Interviewer: How does a binder cover a helical surface where greasy valines and leucines lie among charged and polar side chains? That is the problem posed by this site on a YlxR domain-containing protein from Micrococcales.

The target sequence is: MSEAAPAGPVRMCVGCRGRDARSTLLRVVVIAREGSPSLVIDRARCLPGRGAWVHARVECVDLAVRRKAFGRALRATIGLDPAEVREQIVKLAVQEQLDTGAEGVGR

The starting nanobody is: QVQLQESGGGLVQAGGSLRLSCAASGSGFIITLAGWYRQAPGKQRELVAVIADSYGKYADSVKGRFTISRDNAKNTVYLQMDSLRPEDTAVYYCNAGGIGSGGEPYWGQGTQVTVSS

The predicted pose of the binder on its target:
């Protein structure tokens, strides 16, 4: 079944601003950690609060950071550090490419 | 417009080394995720190595022998190939995406690597 099927929920990536099936996006939330707000990826989609959605692609997280989109989407105060989320997305993007192998188009 | 230019292929004896380069040209394009793929005659193209930032991963067949790296200042990705074997013989392709690409990755033209026994 196609991920583009109209019956599934759709969200906008805060990086590239493209709309996509929710199942293809990562949910990012703010949690309290050691007395300060932290950005985390909510992989199980179980954490409370407002979420921001982003593709698991390096260019999308870099656009989101440049545009300060996480703070805006999550209605958070100044001080959100995206470094941990960015690092996790880098690793996810690399691993996804490795897992899909040669499924790209040939030349 | 973006172009990827591969270089460094050639003929080498088994046990030898080669270094492939993939230089990206084009105003405003910055590599964020890049990979090397290879295709031997009669086989499907396969991923060899992939890198983002300094975080790289490898296909099992090349672990410990190949190293992917990048030079951000030159917008260039490298594949160092050591301890080459005849089964590494293939056309090697660079694939890269990034900021300024319009969402789709670009492919190089391929460079032939031939490892003689």
């Amino acid at each position: 079944m196609s991920e583009a099927a109209p019956a599934g929920p759709v969200r906008m990536c805060v990086g590239c601003r493209g709309r996509d099936a929710r199942s293809t996006l990562l949910r990012v939330v703010v949690i309290a950690r050691e007395g300060s707000p932290s950005l985390v990826i909510d992989r199980a989609r179980c954490l409370p609060g407002r979420g921001a959605w982003v593709h698991a692609r390096v260019e999308c997280v870099d656009l989101a950071v440049r545009r300060k989109a996480f703070g805006r989407a999550l209605r958070a105060t100044i001080g959100l550090d995206p470094a941990e989320v960015r690092e996790q997305i880098v690793k996810l993007a690399v691993q996804e490419q490795l897992d899909t192998g040669a499924e790209g188009v040939g030349r | 417009q973006v172009q990827l230019q591969e270089s460094g292929g050639g003929l080498v004896q088994a046990g030898g080394s080669l270094r492939l380069s993939c230089a990206a040209s084009g105003s405003g394009f910055i590599i964020t995720l890049a990979g090397w793929y290879r295709q031997a005659p009669g086989k499907q193209r396969e991923l060899v190595a992939v890198i983002a930032d300094s975080y790289g991963k490898y296909a099992d067949s090349v672990k410990g022998r190949f190293t992917i790296s990048r030079d951000n200042a030159k917008n260039t990705v490298y594949l160092q190939m050591d301890s080459l074997r005849p089964e590494d013989t293939a056309v090697y392709y660079c694939n890269a995406g990034g900021i300024g690409s319009g969402g789709e990755p670009y492919w190089g033209q391929g460079t032939q690597v031939t490892v003689s026994s």

Designer: It has to shield the nonpolar parts from water while leaving polar groups with partners. The structures and binding effects here are plausible, but all are computed, not measured. Numbering runs sequentially along each chain, with no antibody scheme, and every edit is in the binder.

Interviewer: What do Leu33Val in CDR1 and Tyr55Arg in CDR2 do?

Designer: They are predicted to weaken binding greatly. In the starting design, binder Leu33 rests on target Val94, and binder Tyr55 covers target Val90, Lys91 and Val94. The variant has no reliable pose. Shortening one side chain and charging the other may uncover this largely nonpolar patch.

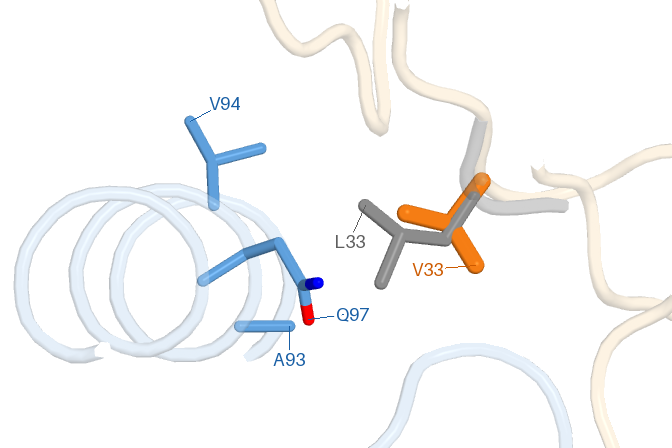
Leu33Val is laid onto the earlier pose, with the old side chain gray, the new one orange, and target Ala93, Val94 and Gln97 blue. Each close-up shows one of several predicted models, with close polar atoms joined by dashes; some don't hold up in repeat predictions, and the text doesn't count them.

Interviewer: And Leu33Ile with Tyr55Asp?

Designer: That pair comes out far behind in the prediction, with no trustworthy placement. Isoleucine stays greasy but branches differently, while aspartate seems a poor substitute for a ring lying against target Val90 and Val94.

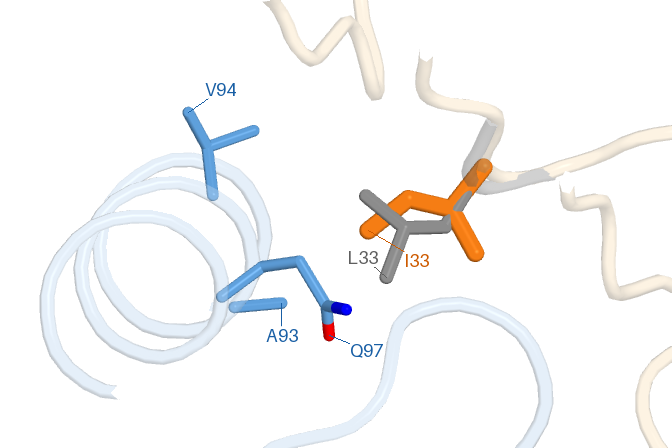
Leu33Ile is overlaid on the earlier pose with target Ala93, Val94 and Gln97.

Interviewer: What about Ser54Asp and Tyr58Trp, both in CDR2?

Designer: This step is predicted to strengthen binding and becomes the working design. The edited residues' contacts don't explain why: before and after, binder position 54 has no steady partner and position 58 only grazes target Leu98. Elsewhere, binder Val50 and Lys57 settle against target Leu98 and binder Asp53 against target Val90, while binder Leu33 leaves target Val94.

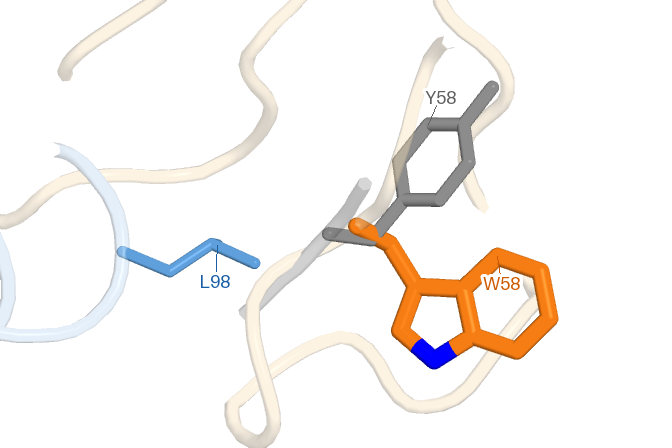
Tyr58Trp is shown with target Leu98.

Interviewer: How do Thr32Tyr, Val50Leu, Ala52Pro and Tyr55His fare?

Designer: They fall far behind the working design in the prediction. Binder Thr32, in CDR1, sits against target Val58 and hydrogen-bonds to Glu59, while binder Val50, in CDR2, meets target Gln97 and Leu98. Larger side chains might crowd these spots, and proline could strain the loop, but there is no dependable pose to check.

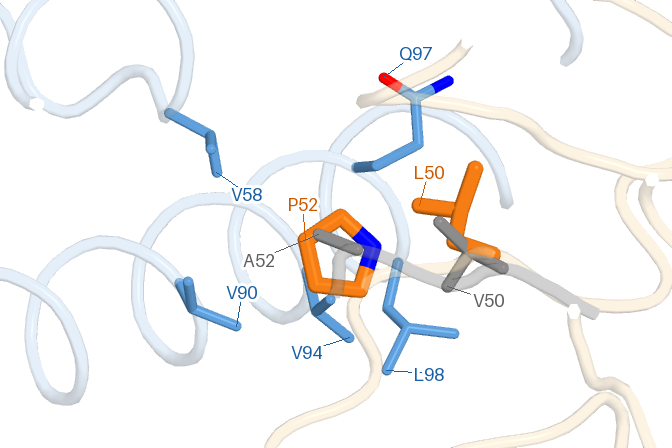
Val50Leu and Ala52Pro are overlaid on the earlier pose with target Val58, Val90, Val94, Gln97 and Leu98.

Interviewer: Take Val50Asp with Asp53Thr.

Designer: Binding is predicted to weaken sharply, and the variant cannot be placed with confidence. One edit puts a charge beside target Leu98, and the other removes the carboxylate that forms a salt bridge with target Arg86. Either could be costly.

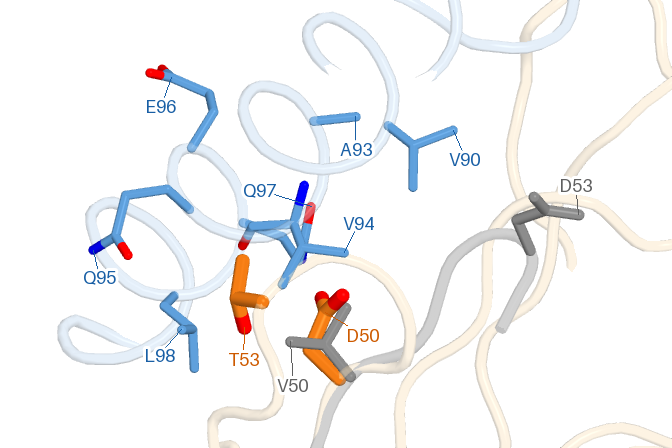
Asp53Thr and Val50Asp are overlaid on the earlier pose with target residues including Val90, Val94, Gln97 and Leu98.

Interviewer: In CDR3, what happens with Gly97Arg and Ser101Gly?

Designer: They come out ahead in the prediction, and both join the working design. Binder Gly97 has no steady contact, whereas arginine lies against target Glu59 and forms a salt bridge with it, despite the nearby positive charge of target Arg57. Binder position 101 stays unengaged. Binder Thr32 also gains packing against target Glu59, and binder Leu33 against target Ala93 and Gln97. The bridge is a plausible reason, though this step doesn't separate the edits.

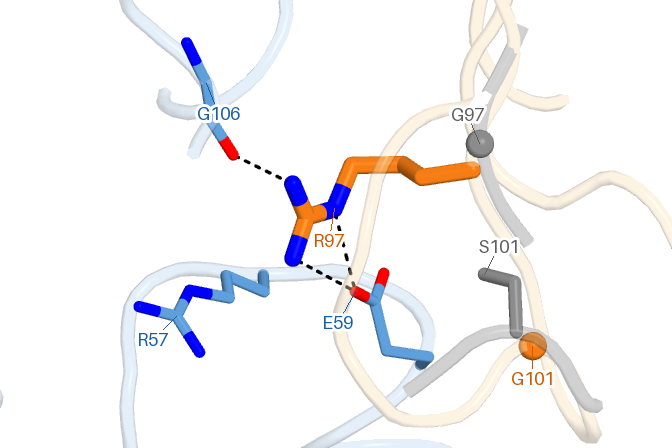
Gly97Arg and Ser101Gly are shown with target Arg57, Glu59 and Gly106.

Interviewer: What about Asp53Asn, Tyr55Met, Lys57Phe and Arg97Gly?

Designer: Together they are predicted to weaken binding severely, and no reliable pose emerges. They remove the charges that pair with target Arg86 and Glu59, and replace two side chains resting on target Val94. Nonpolar substitutes there apparently cannot make up for what is lost.

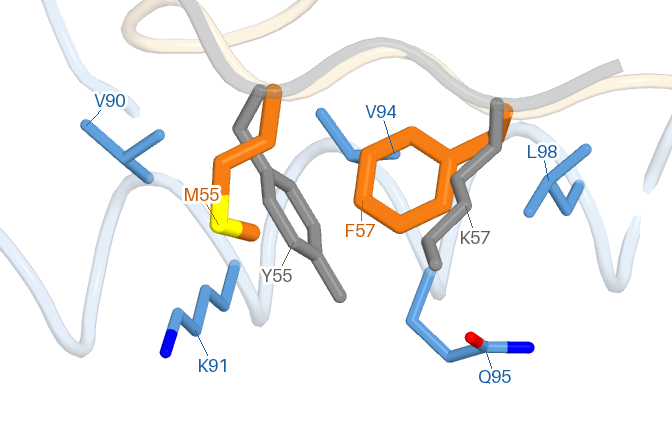
Lys57Phe and Tyr55Met are overlaid on the earlier pose with target Val90, Lys91, Val94, Gln95 and Leu98.

Interviewer: And Thr32Asp with Asp53Glu?

Designer: The prediction puts them far behind. Binder Glu53 preserves the bridge to target Arg86 and the contact with Val90. Binder Asp32, however, trades threonine's packing and hydrogen bond for a negative charge beside target Glu59, and binder Arg97 loses its bridge there. Repulsion between the acids is a likely contributor.

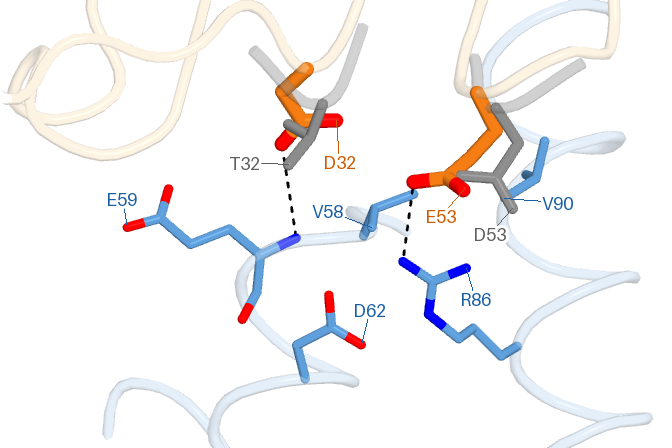
Thr32Asp and Asp53Glu are shown with target Val58, Glu59, Asp62, Arg86 and Val90.

Interviewer: What do Glu104Gln and Pro105Glu do in CDR3?

Designer: Predicted binding is about unchanged, so neither is kept. Both original residues lack steady contacts, and of the replacements only Glu105 brushes target Gln97. Binder Leu33 regains target Val94 and binder Asn95 hydrogen-bonds to target Gln97, with no clear net benefit.

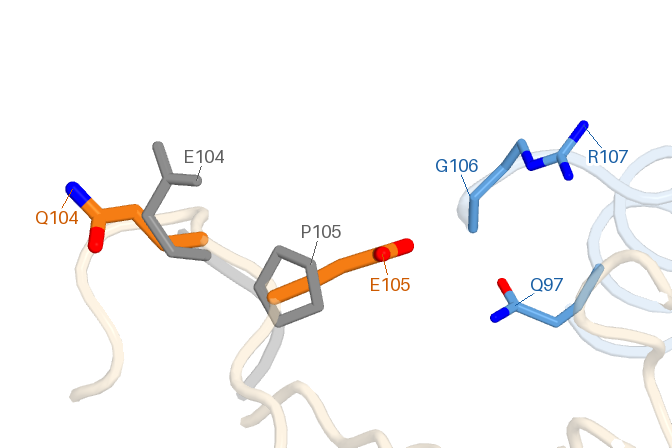
Pro105Glu and Glu104Gln are shown with target Gln97, Gly106 and Arg107.

Interviewer: Consider Val50Thr, Ala52Leu, Tyr55Trp and Ile99Tyr.

Designer: This step lands far behind in the prediction. The contacts explain little: binder Thr50 and Trp55 keep the old partners, Leu52 presses on target Val58 and Val90, and binder Tyr99 stays on target Glu59 while adding a hydrogen bond to Asp62. Binder Leu33, Asp53 and Arg97 each lose some packing, so the extra bulk may disturb the surrounding fit.

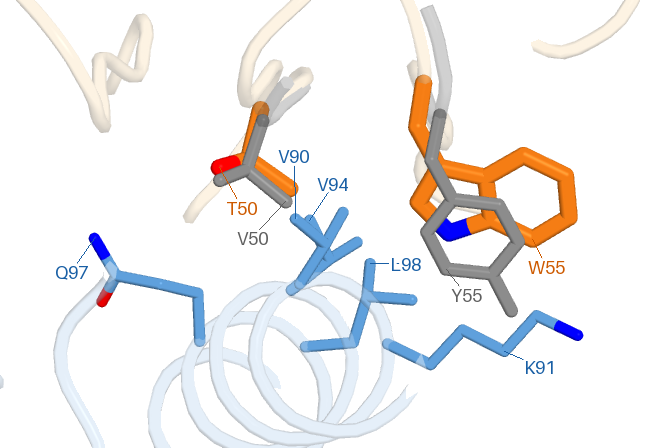
Tyr55Trp and Val50Thr are shown with target Val90, Lys91, Val94, Gln97 and Leu98.

Interviewer: How about Leu33Arg and Asp53Gly?

Designer: They are predicted to weaken binding greatly. Binder Arg33 gives up leucine's place on target Ala93 and Gln97 for a salt bridge to Glu59, while binder Gly53 cannot bridge to target Arg86. The pose shifts and binder Thr32 loses its packing. A new salt bridge, it seems, need not repay the contacts given up.

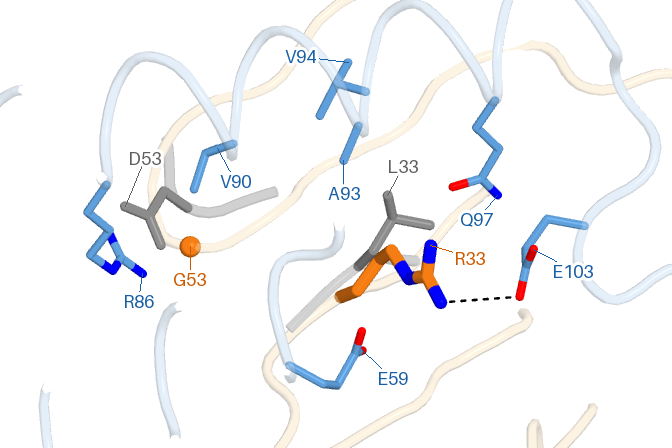
Leu33Arg and Asp53Gly are shown with target residues including Glu59, Arg86, Ala93 and Gln97.

Interviewer: What follows from Ala52Ser, Asp53Ser, Tyr55Phe and Arg97Thr?

Designer: The variant comes out far behind in the prediction. The bridges to target Arg86 and Glu59 vanish, leaving the serines and threonine with only glancing contacts. In the shifted pose, binder Phe55 has no steady partner despite its ring. The bridges may help hold the loops in register.

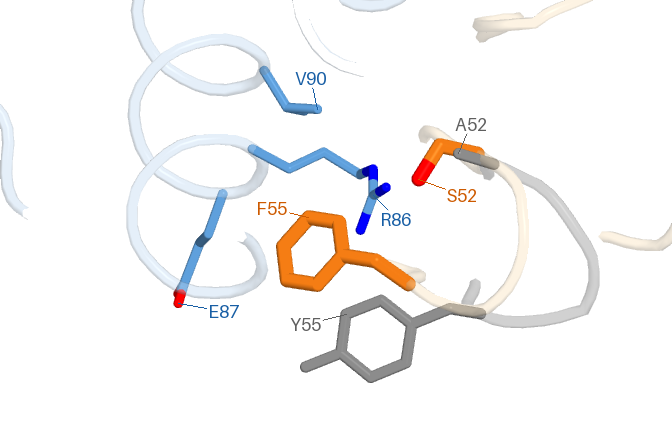
Tyr55Phe and Ala52Ser are shown with target Arg86, Glu87 and Val90, with the old binder laid onto the new pose.

Interviewer: And Ala52Trp, Tyr55Asp, Lys57Trp and Pro105Gly?

Designer: Predicted binding weakens sharply, with no credible pose. Binder Ala52 just skims target Val58, Val90 and Val94, a space that may be too tight for tryptophan. Aspartate also replaces the ring covering that patch, so the cause cannot be narrowed to one edit.

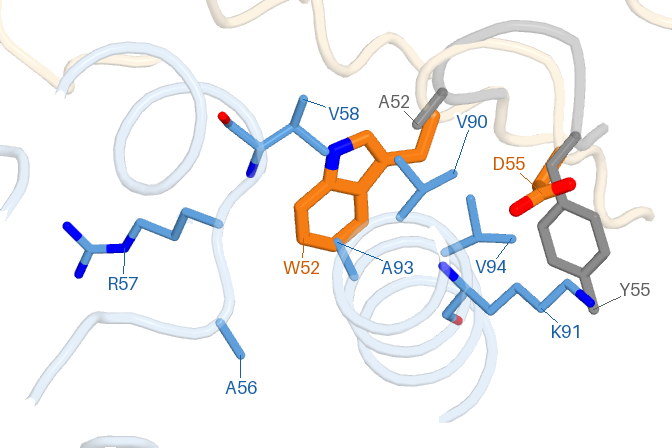
Ala52Trp and Tyr55Asp are overlaid on the earlier pose with target residues including Val58, Val90, Lys91 and Val94.

Interviewer: What about Leu33Tyr with Ala52His?

Designer: They finish far behind in the prediction. Binder Tyr33 exchanges leucine's packing for a hydrogen bond to target Gln97, and binder His52 leans on target Val58. But the binder shifts, and its Thr32 loses target Val58 and Glu59. The rings may fit only by displacing their neighbours.

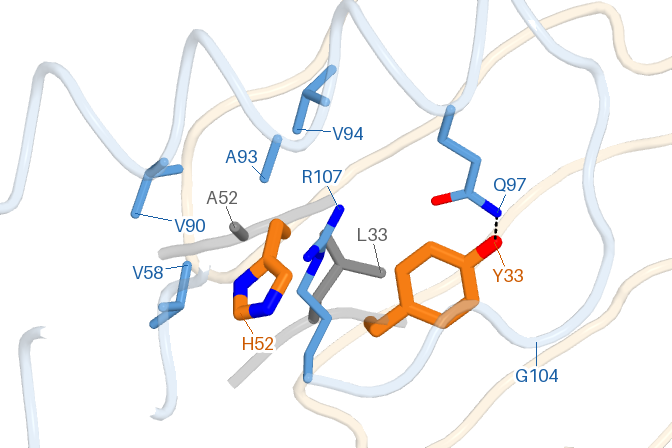
Leu33Tyr and Ala52His are shown with target residues including Val58, Ala93, Val94 and Gln97.

Interviewer: Trp58Tyr and Arg97Gly restore two starting residues. What happens?

Designer: The pair is predicted to weaken binding. Either ring at binder position 58 only brushes target Leu98, whereas glycine gives up arginine's bridge and packing with target Glu59. Binder Thr32 also loses its hydrogen bond and Asp53 its packing, although binder Leu33 regains target Val94. The contacts suggest that the arginine is the greater loss.

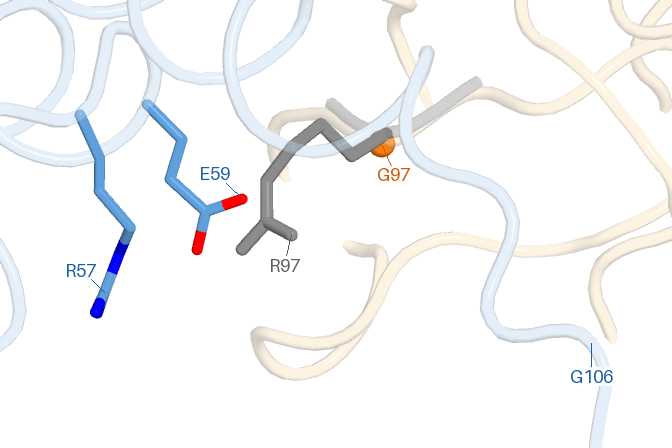
Arg97Gly is shown with target Arg57, Glu59 and Gly106.

Interviewer: Take Leu33Tyr, Asp53Leu, Tyr55Trp and Arg97Ser.

Designer: The prediction leaves this set far behind, without a dependable pose. Target Arg86 and Glu59 lose their charged partners while two packing side chains grow, so both lost attraction and crowding are possible.

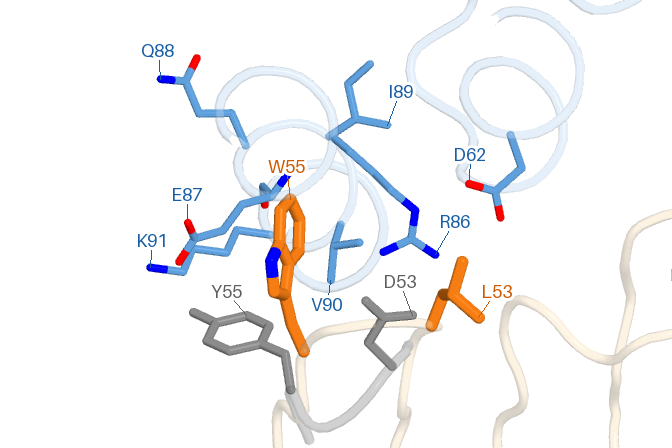
Tyr55Trp and Asp53Leu are overlaid on the earlier pose with target residues including Asp62, Arg86, Val90 and Lys91.

Interviewer: How do Ala52Phe and Asp53Ser fare?

Designer: They are predicted to weaken binding severely. The placement is uncertain, but phenylalanine may crowd the target valines that alanine only skims, and serine offers no charge to target Arg86.

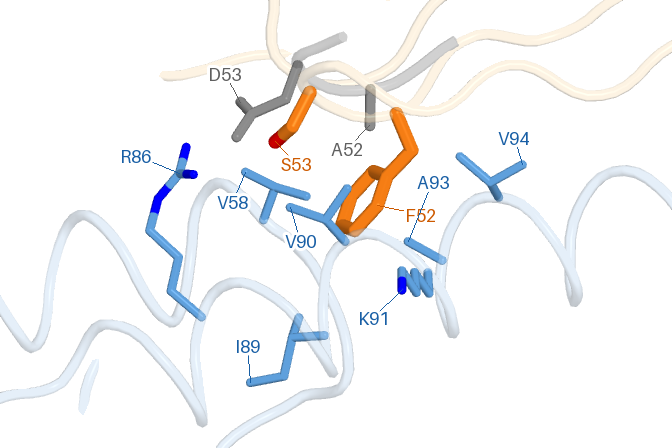
Ala52Phe and Asp53Ser are overlaid on the earlier pose with target residues including Val58, Arg86, Val90 and Val94.

Interviewer: And Leu33Phe with Val50Gly?

Designer: This pair falls far behind in the prediction and yields no reliable pose. Binder Leu33 and Val50 both meet target Gln97, with Ala93 and Leu98 on either side. A rigid ring at one position and no side chain at the other could leave a bump beside a hole.

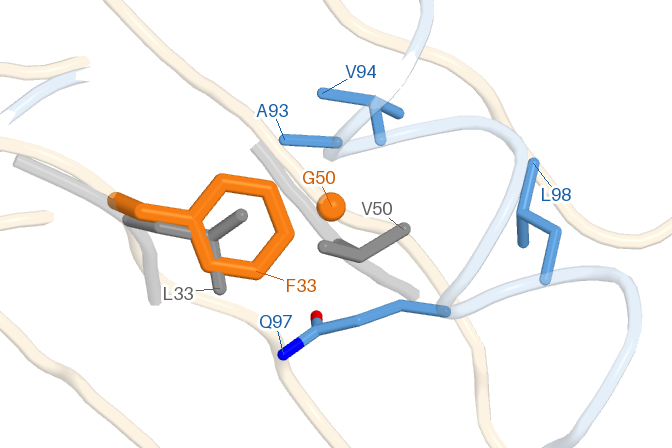
Leu33Phe and Val50Gly are shown with target Ala93, Val94, Gln97 and Leu98.

Interviewer: What about Gly56Ala, Trp58Tyr, Asn95Tyr and Glu104Gln?

Designer: They are predicted to strengthen binding, and all four enter the working design. Binder Asn95, at the base of CDR3, hardly reaches target Gln97, whereas the longer tyrosine both lies against it and hydrogen-bonds to it. Binder positions 56 and 104 remain unengaged, and 58 still grazes target Leu98. Binder Leu33 and Arg97 gain packing on target Val94 and Arg57 respectively, while binder Val50 and Tyr55 lose it on target Leu98 and Val90. Tyr95 offers a plausible explanation, but no step isolates it.

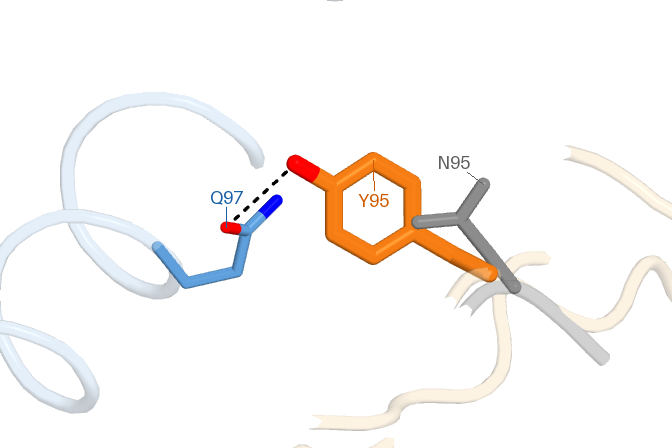
Asn95Tyr is shown with target Gln97.

Interviewer: Which design is best overall?

Designer: This one, which comes out far ahead of the start in the prediction and has a confidently modelled interface. It carries Ser54Asp, Gly56Ala, Asn95Tyr, Gly97Arg, Ser101Gly and Glu104Gln.

Its sequence is: QVQLQESGGGLVQAGGSLRLSCAASGSGFIITLAGWYRQAPGKQRELVAVIADDYAKYADSVKGRFTISRDNAKNTVYLQMDSLRPEDTAVYYCYARGIGGGGQPYWGQGTQVTVSS

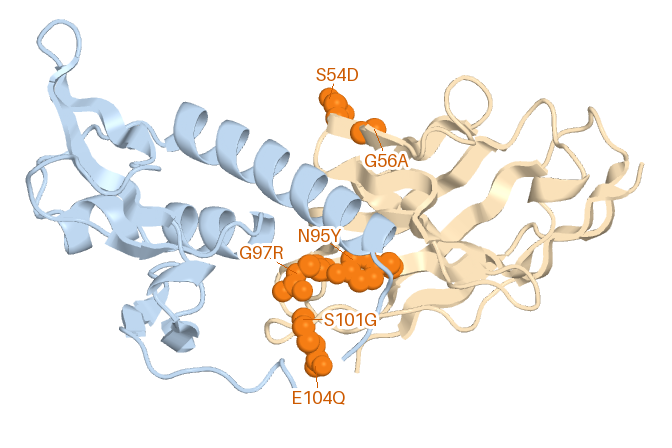
The whole final complex shows the target in pale blue and the binder in pale orange, with side chains that differ from the start as orange spheres.

Interviewer: So what does this target want from a binder?

Designer: The predictions favor close nonpolar packing along the target helix from Val90 to Gly101. The binder supplies it with aliphatic Leu33, Leu47 and Val50, the ring of Tyr55 and the long side chain of Lys57, with a small Ala52 among them. Target Gln97 takes hydrogen bonds from two binder tyrosines, framework Tyr37 and Tyr95.

They also favor complementary charges: an acid at binder position 53 for target Arg86, and arginine at binder position 97 for target Glu59. Small, neutral binder Thr32 hydrogen-bonds to that glutamate, and binder Ile99 lies across target Glu59, Asp62 and Arg66.

Because the edits come in groups, the warnings are inferences. The predictions argue against enlarging binder Ala52, replacing its Leu33, Val50 or Tyr55, placing an acid beside target Glu59, or giving up either salt bridge. They favor adding contacts from underused positions while keeping the residues that already carry the interface.